Minibinder design against a Desulfobacteraceae response regulator

The target was a response regulator from unclassified Desulfobacteraceae, possibly a single domain of it.

Target sequence: MKKIKVMLVDDEEEFVTTLSERIKMRNFSSSVAFNGEQALQIVNDQVPDIMILDLKMPGIDGMEVLRRVKKAYPKVQVIILTGHGSEKDKKEALSLGAFGYLQKPVQIDELIRHIVKAHGAVADDT

Starting binder sequence: MTLEELVDALLEIADIEDPDEMEEYAKEIFEEFLKDNPENRDLVRRFERRFLRVIRFYRDSKEDGGEEARREFKRKYRTILSLLELAYQ

Co-folded model of the target and the binder:
Amino acid sequence: MKKIKVMLVDDEEEFVTTLSERIKMRNFSSSVAFNGEQALQIVNDQVPDIMILDLKMPGIDGMEVLRRVKKAYPKVQVIILTGHGSEKDKKEALSLGAFGYLQKPVQIDELIRHIVKAHGAVADDT
Amino acid sequence: MTLEELVDALLEIADIEDPDEMEEYAKEIFEEFLKDNPENRDLVRRFERRFLRVIRFYRDSKEDGGEEARREFKRKYRTILSLLELAYQ
Repeated sequence: MKKIKVMLVDDEEEFVTTLSERIKMRNFSSSVAFNGEQALQIVNDQVPDIMILDLKMPGIDGMEVLRRVKKAYPKVQVIILTGHGSEKDKKEALSLGAFGYLQKPVQIDELIRHIVKAHGAVADDT
Repeated sequence: MTLEELVDALLEIADIEDPDEMEEYAKEIFEEFLKDNPENRDLVRRFERRFLRVIRFYRDSKEDGGEEARREFKRKYRTILSLLELAYQ
């Protein structure tokens, strides 16, 4: 059975590497990026199934990453996971095609449920 | 006190207006949690220090930073909360 490929994008290195380890323990494939530029490079090399994406990052912010990824790779499901966002940010992310919008803190089981649901939504389209 | 109850209490503390009050309540909640959960004392104390550091930084930046300082505080604080949940389990 092929593992779901999850890419995590967040400039908080300790958080994102710890989250990646916990996701791998749940039998997922996981890669990490610490900024938007790195995320876009990695996506071009290895297209993920799911991207967990922070909005507030230095350089290219998460909204711009979302826009570019959904344009170039529309089957990649993007779930926003952010520490502080507005209702305007949520509406914009969903309008750009984000599958979900989560605010930190989120329990790992809840995040996993969103990942599985996002992956299943792609399969249903086929 | 459970980890979930600790996280919920720390979230409520982040909404307190006075950073000195935030700090005092955070110390009290961590002490209460450790009474019931002594086996992870070193890990919990490391997180307590991180939360207090973020609160103190916010206190120092609040006068000049206004709403931006508040948003940055909440962003950092909530990321540390997520990390606590991940690391404790």

All structures and outcomes here were predicted by a model, and none were measured.

Step 1 modeled L81F and Q89D in the starting binder, the first reference, and they appeared to impair binding severely. L81, in helix 4, had rested on target P105, and the backbone of terminal Q89 had hydrogen-bonded to target R22. The variant could not be placed reliably on the target. A phenyl ring may have crowded the proline, but Q89D could also have contributed. Neither swap was kept.

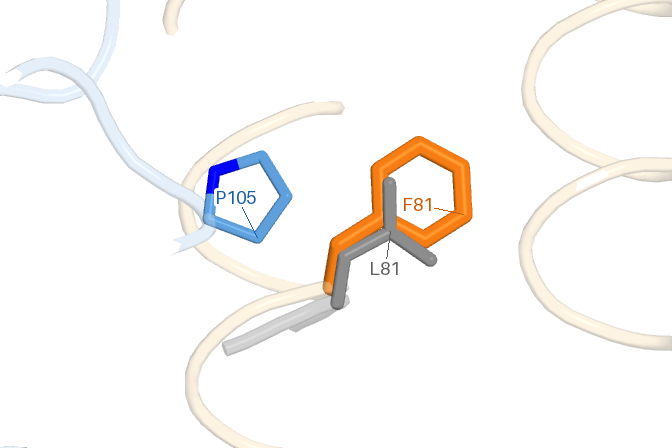
L81F beside target P105, with the old side chain gray, the new one orange and target residues blue. These views use one predicted model apiece and draw its polar contacts as dashes; the text counts only contacts that most of the models share.

Step 2 tried R78H and L81E, and the prediction flagged a possible large affinity loss. R78, in helix 4, had lain against target G83, Q103 and K104, hydrogen-bonding to the K104 backbone. No dependable complex emerged, and both swaps were dropped. Histidine lacks arginine's reach, while glutamate brings charge to the nonpolar contact with target P105, so either could have been costly.

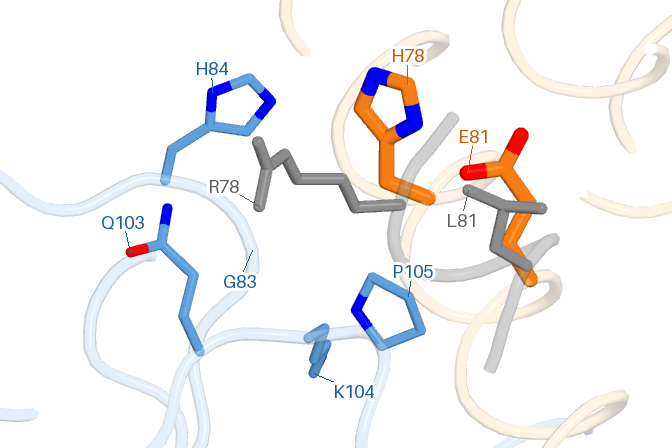
R78H and L81E with target G83, H84, Q103, K104 and P105.

Under L11I and L81F in step 3, predicted affinity fell sharply. L11, in helix 1, had shared target P105 with L81. The binding mode again became uncertain, and the reference stood. Sharing L81F with step 1 made the phenylalanine the likelier cause, though it was never tested alone.

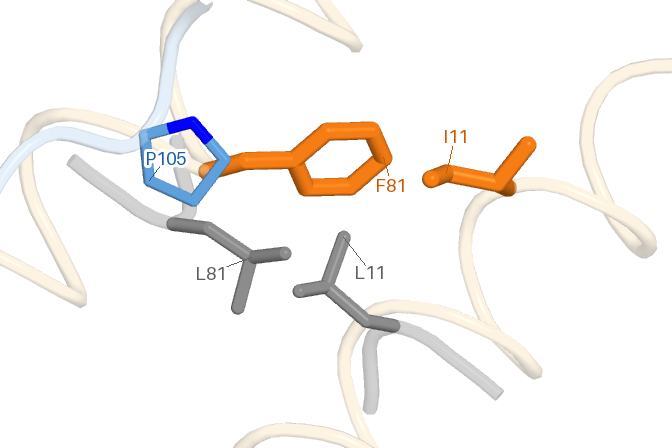
L11I and L81F around target P105.

With R71H and L86I in step 4, the modeled binder appeared to hold the target about as tightly. Both sites lay in helix 4. H71 touched target H84 as arginine had. I86 retained target F15, T18 and L19 and the backbone hydrogen bond to R22, but lost leucine's packing on R22 and I108. Binder L83 picked up target F15, perhaps compensating. The swaps were not kept.

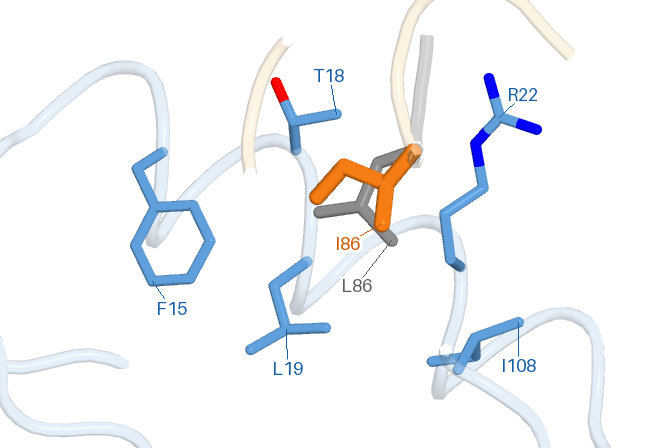
L86I with target F15, T18, L19, R22 and I108.

Step 5 modeled L11F and E85M, which appeared to leave binding essentially unaffected. F11 still met target P105, and M85, in helix 4, added P105 to glutamate's contact with target Q107. However, binder R78 lost its hydrogen bond to the target K104 backbone, and binder L86 left target I108. Gains and losses may have canceled, and the reference was unchanged.

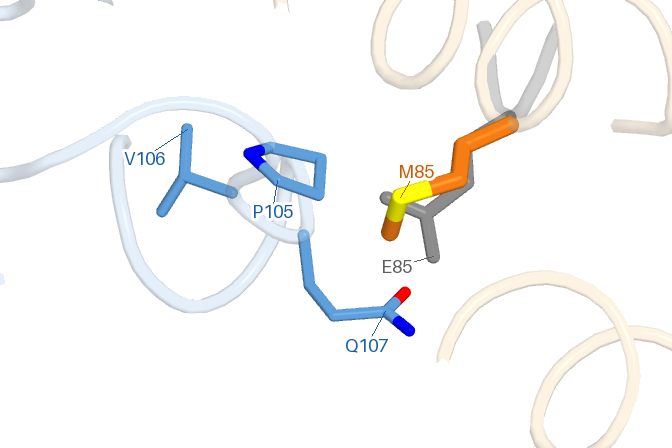
E85M with target P105, V106 and Q107.

For K74I and E85Y in step 6, the prediction flagged a possible affinity gain. K74, in helix 4, had only grazed target G83 and H84, whereas isoleucine settled against H84. Y85 covered target P105 as well as Q107. Binder L83 gained target F15, and L86 lost target I108. Nonpolar surface against the two target rings plausibly helped, though neither swap was isolated. The variant became the reference.

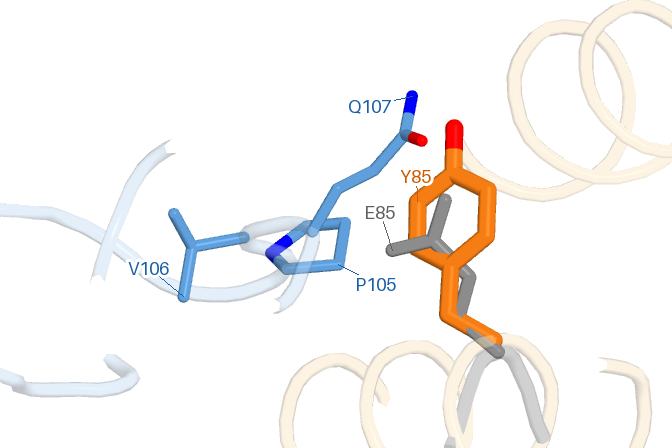
E85Y with target P105, V106 and Q107.

Under S61D and S82T in step 7, computed affinity hardly moved. Position 61, in helix 3, had no lasting target contact either way. T82, in helix 4, kept serine's contacts with target F15 and P105, and added packing on V106 and a hydrogen bond to its backbone. Binder L86 regained target I108. The added contacts did not explain the flat result, and neither swap was kept.

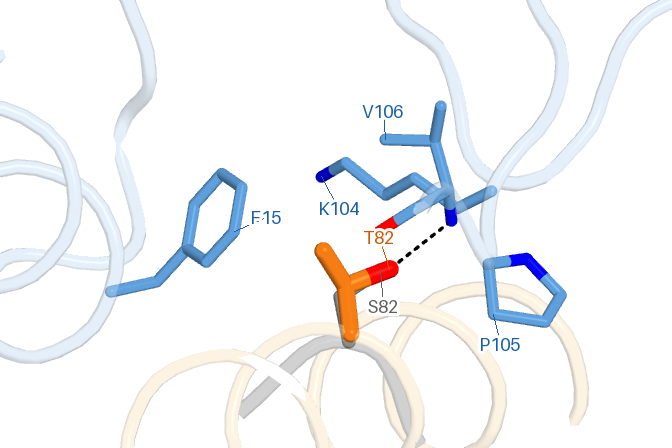
S82T with target F15, K104, P105 and V106.

With S82A and L83R in step 8, the modeled binder appeared to bind far less tightly. S82 had sat against target F15 and P105, and its helix 4 neighbor L83 against target E14, F15 and T18. No reliable docking remained. Alanine removed a hydroxyl and arginine put a long, charged chain beside an aromatic ring, either of which might have hurt. Both were discarded.

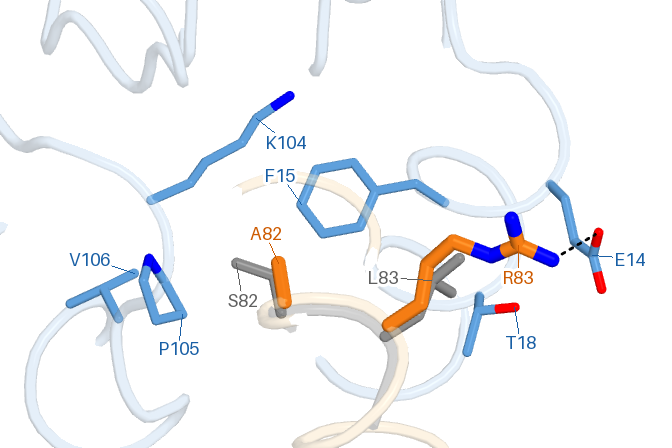
S82A and L83R with target E14, F15, T18, K104, P105 and V106.

Step 9 modeled E4T and R78W, and they appeared to impair binding. Position 4, in helix 1, only brushed target Q107 before and after. W78 kept target G83 but lost Q103 and K104, including the backbone hydrogen bond. Binder L11 left target P105, R71 left target H84, and T79 lost its hydrogen bond to target K104, although Q89 gained one to the target I108 backbone. The rigid indole probably fitted poorly where arginine had stretched out. The reference stood.

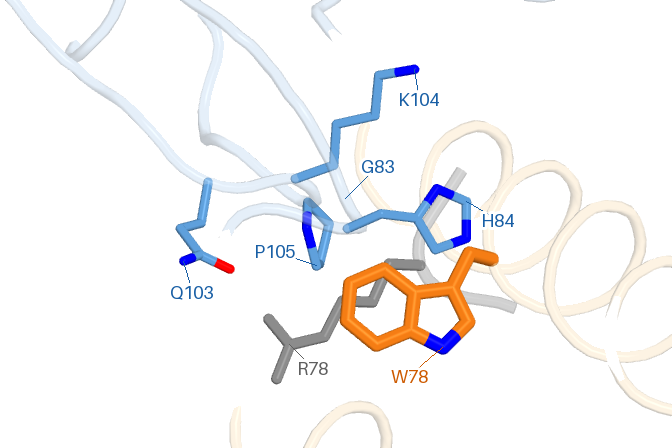
R78W with target G83, H84, Q103, K104 and P105.

Step 10 tried L83Y and Y85R, and the prediction flagged a possible affinity loss. Y83 met the same target residues as leucine, while R85 kept target Q107 but gave up P105. Binder S82 gained a hydrogen bond to the target V106 backbone, and L86 regained target I108. Uncovering the proline or adding bulk at 83 may have outweighed these gains. Neither swap was kept.

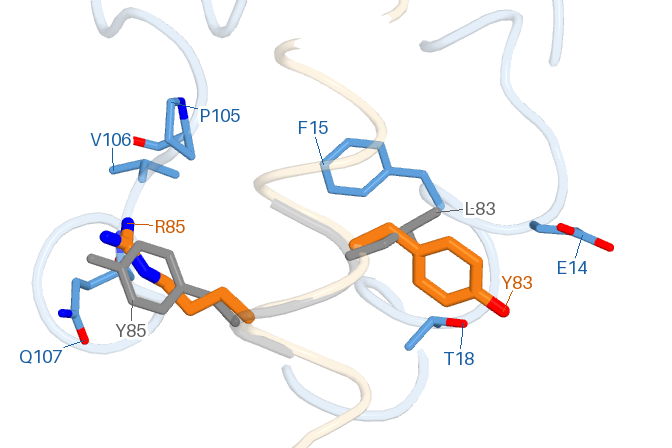
L83Y and Y85R with target E14, F15, T18, P105, V106 and Q107.

Under Y25K and S82T in step 11, predicted affinity moved upward. T82 again packed on target F15 and V106 and hydrogen-bonded to the V106 backbone, this time without P105. Binder V7 reached target P105, K76 formed a salt bridge with target E12, and L86 regained target I108. Position 25, in helix 2, made no steady target contact. Since S82T had brought no gain alongside S61D, an indirect effect of Y25K may have mattered. Both swaps entered the reference.

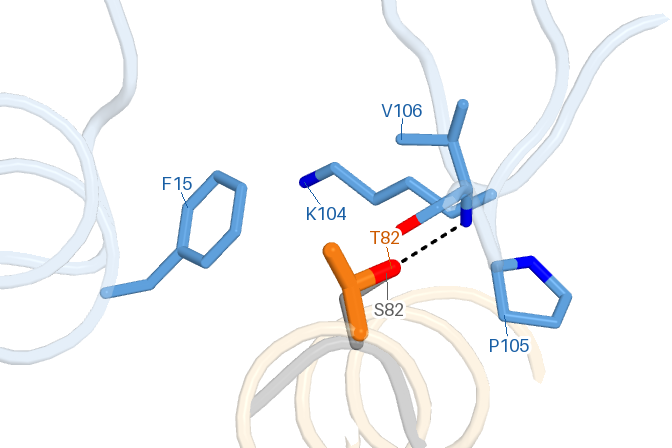
S82T with target F15, K104, P105 and V106.

With R50Y and L83K in step 12, the modeled binder appeared to bind less tightly. R50, in helix 3, had formed a salt bridge with target E14, and tyrosine made no lasting contact. K83 took over that bridge and touched target F15, but lost leucine's contact with T18. Binder T79 also left target E12, while R75 gained target H84. Relocating the charge apparently did not replace the arginine and leucine arrangement, and both swaps were dropped.

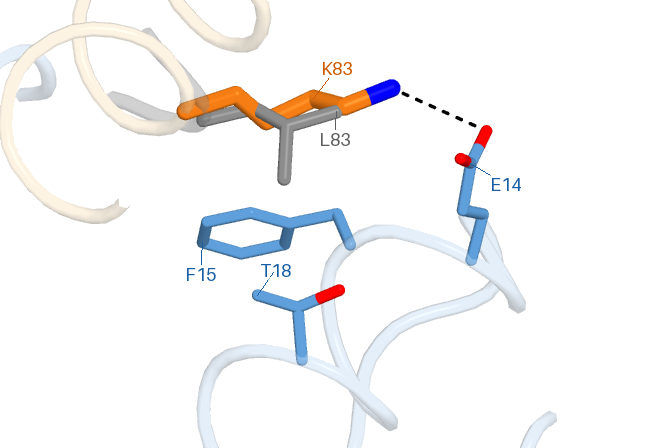
L83K with target E14, F15 and T18.

Step 13 modeled R78E and A87L, which appeared to impair binding greatly. E78 touched target G83, K104 and P105, but lost Q103 and the hydrogen bond to the K104 backbone, for which a carboxylate offers no donor. L87, in helix 4, reached target T18, where alanine had only skimmed R22. Binder K76 lost its bridge to target E12, while E4 gained a hydrogen bond to target Q107. Removing the arginine was the likelier cause, and the reference stood.

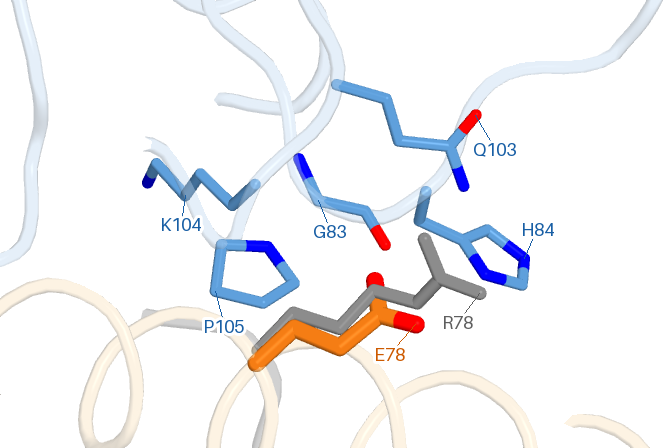
R78E with target G83, H84, Q103, K104 and P105.

For V7M and T79E in step 14, the prediction flagged a possible large affinity loss. V7, in helix 1, had touched target P105. T79, in helix 4, had nestled against target E12 and F15 and hydrogen-bonded to K104. The variant had no trustworthy placement and was discarded. A glutamate beside target E12 could have been repelled, though methionine might also have crowded the proline.

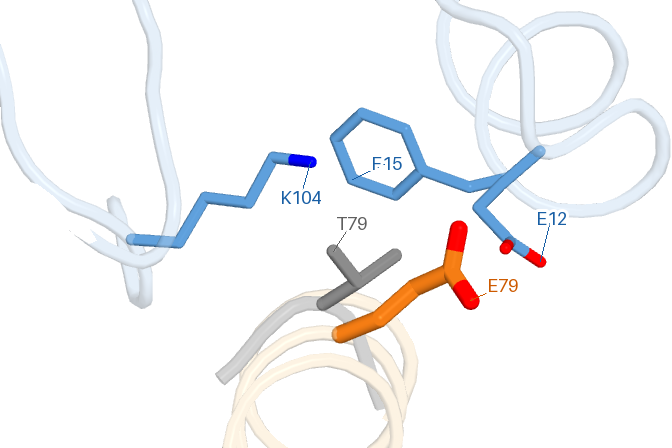
T79E with target E12, F15 and K104.

Under R71D and A87M in step 15, computed affinity moved upward. R71 had only packed on target H84, whereas aspartate also hydrogen-bonded to it, as suits a carboxylate beside an imidazole. M87 merely grazed target E14, T18 and R22. Binder R75 gained target K56 and H84, and R78 gained target P105. The contacts pointed more to D71, without isolating it, and both swaps joined the reference.

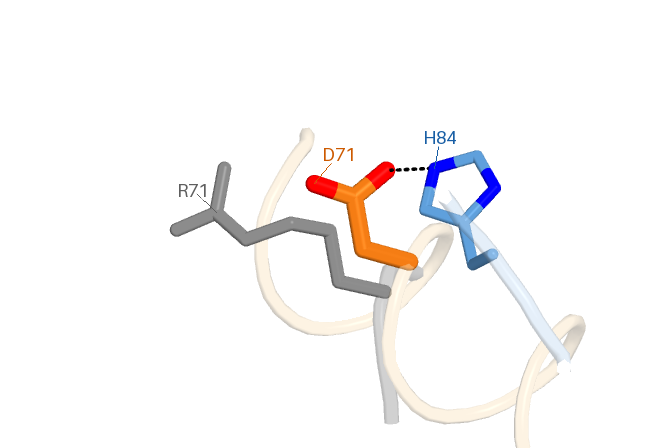
R71D beside target H84.

With L11V and E39G in step 16, the modeled binder appeared to bind about as tightly. The smaller V11 still reached target P105, and loop position 39 had no steady target contact in either form. Binder R78 lost its packing on target Q103 and P105 at no evident cost. Position 11 seemed tolerant of nonpolar side chains of different sizes. The reference was unchanged.

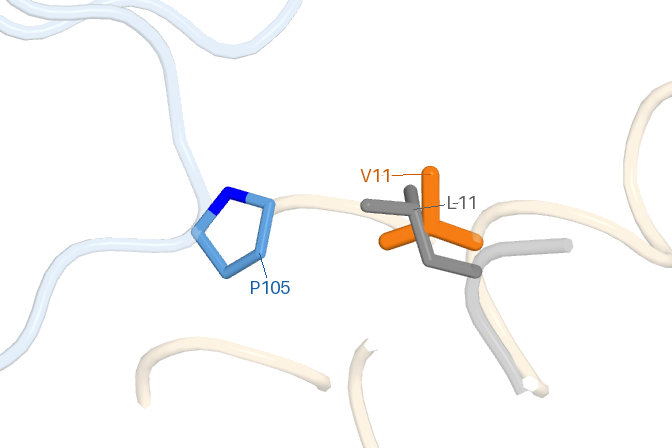
L11V beside target P105.

Step 17 modeled L83H alone, and it appeared to impair binding. Histidine kept leucine's contacts with target E14, F15 and T18 and added a hydrogen bond to T18, while binder Q89 gained one to target Q107. However, the salt bridge from binder R50 to target E14 disappeared. The polar ring may have disturbed that pair or suited the patch less well than leucine. It was not kept.

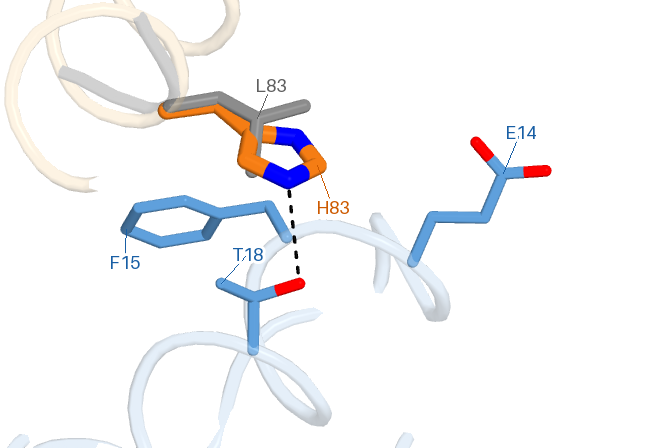
L83H with target E14, F15 and T18.

For V54L in step 18, the prediction flagged a possible affinity gain. Neither side chain at this helix 3 position made steady contact with the target, so the contacts did not explain the result. Leucine favors helices more than valine and may have steadied the binder's fold. The variant became the reference.

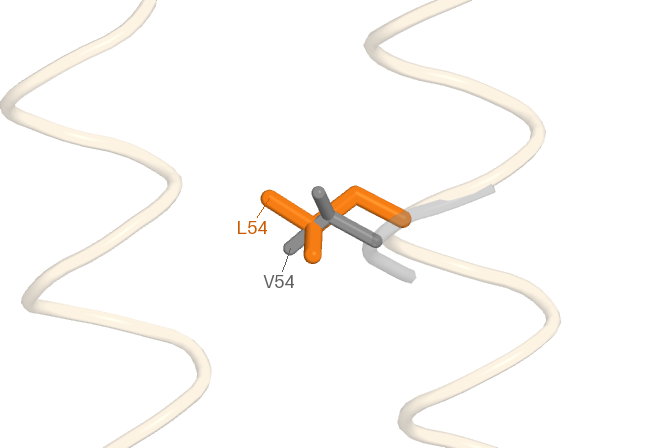
V54L, with no target residue near enough to be drawn.

Under R78N and L83H in step 19, predicted affinity moved downward. The shorter N78 hydrogen-bonded to the backbone of target G83 instead of K104, and gained packing on P105 while losing Q103. H83 again hydrogen-bonded to target T18, and again binder R50 lost its bridge to target E14. Binder T82 also lost its contact with target P105. Because L83H had been unfavorable alone, the asparagine's share was unclear. Both swaps were dropped.

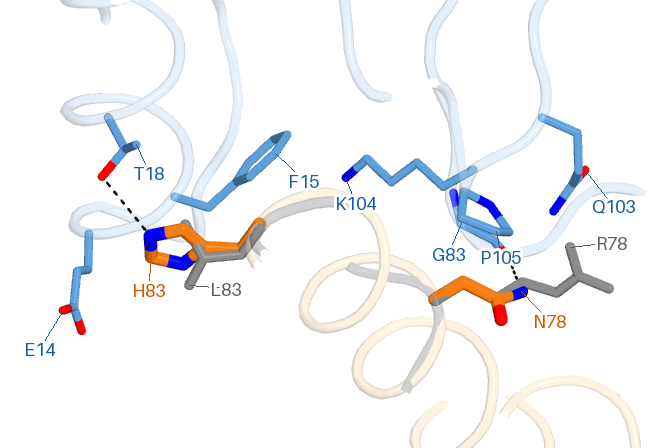
R78N and L83H with target E14, F15, T18, G83, Q103, K104 and P105.

The best design came from step 18 and carried Y25K, V54L, R71D, K74I, S82T, E85Y and A87M. It had a confidently modeled interface and was predicted to bind far better than the start.

Final binder sequence: MTLEELVDALLEIADIEDPDEMEEKAKEIFEEFLKDNPENRDLVRRFERRFLRLIRFYRDSKEDGGEEARDEFIRKYRTILTLLYLMYQ

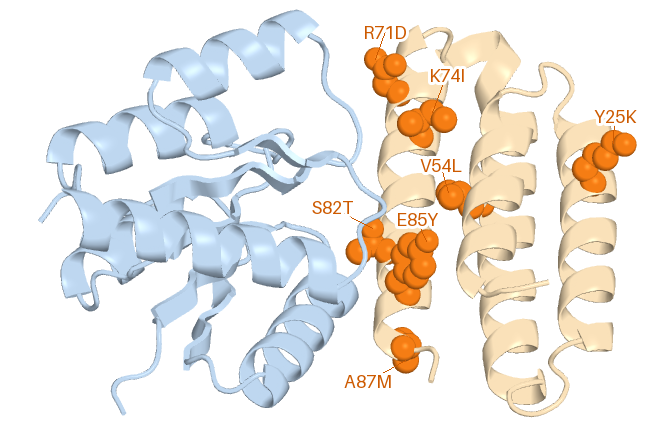
The whole final complex, with the target pale blue, the binder pale orange and side chains that differ from the start as orange spheres.

The predictions favored an interface carried by binder helix 4, with a largely nonpolar center. Binder V7, L11, L81 and Y85 surrounded target P105, L83 lay on target E14 and T18, and L86 covered target F15, T18, L19, R22 and I108. Small hydroxyl-bearing side chains suited 79 and 82, where threonines hydrogen-bonded to target K104 and the V106 backbone. Around this center, the favored design had R78 reaching the target K104 backbone, D71 and I74 against target H84, and R50 and K76 pairing with target E14 and E12. Leucine was preferred at 54, away from the target.

The predictions disfavored every variant that replaced R78, L81 or L83, as well as the one with glutamate at 79. Of these swaps only L83H was tested alone, and it suggested that an extra hydrogen bond was a poor trade for the leucine and its neighboring salt bridge.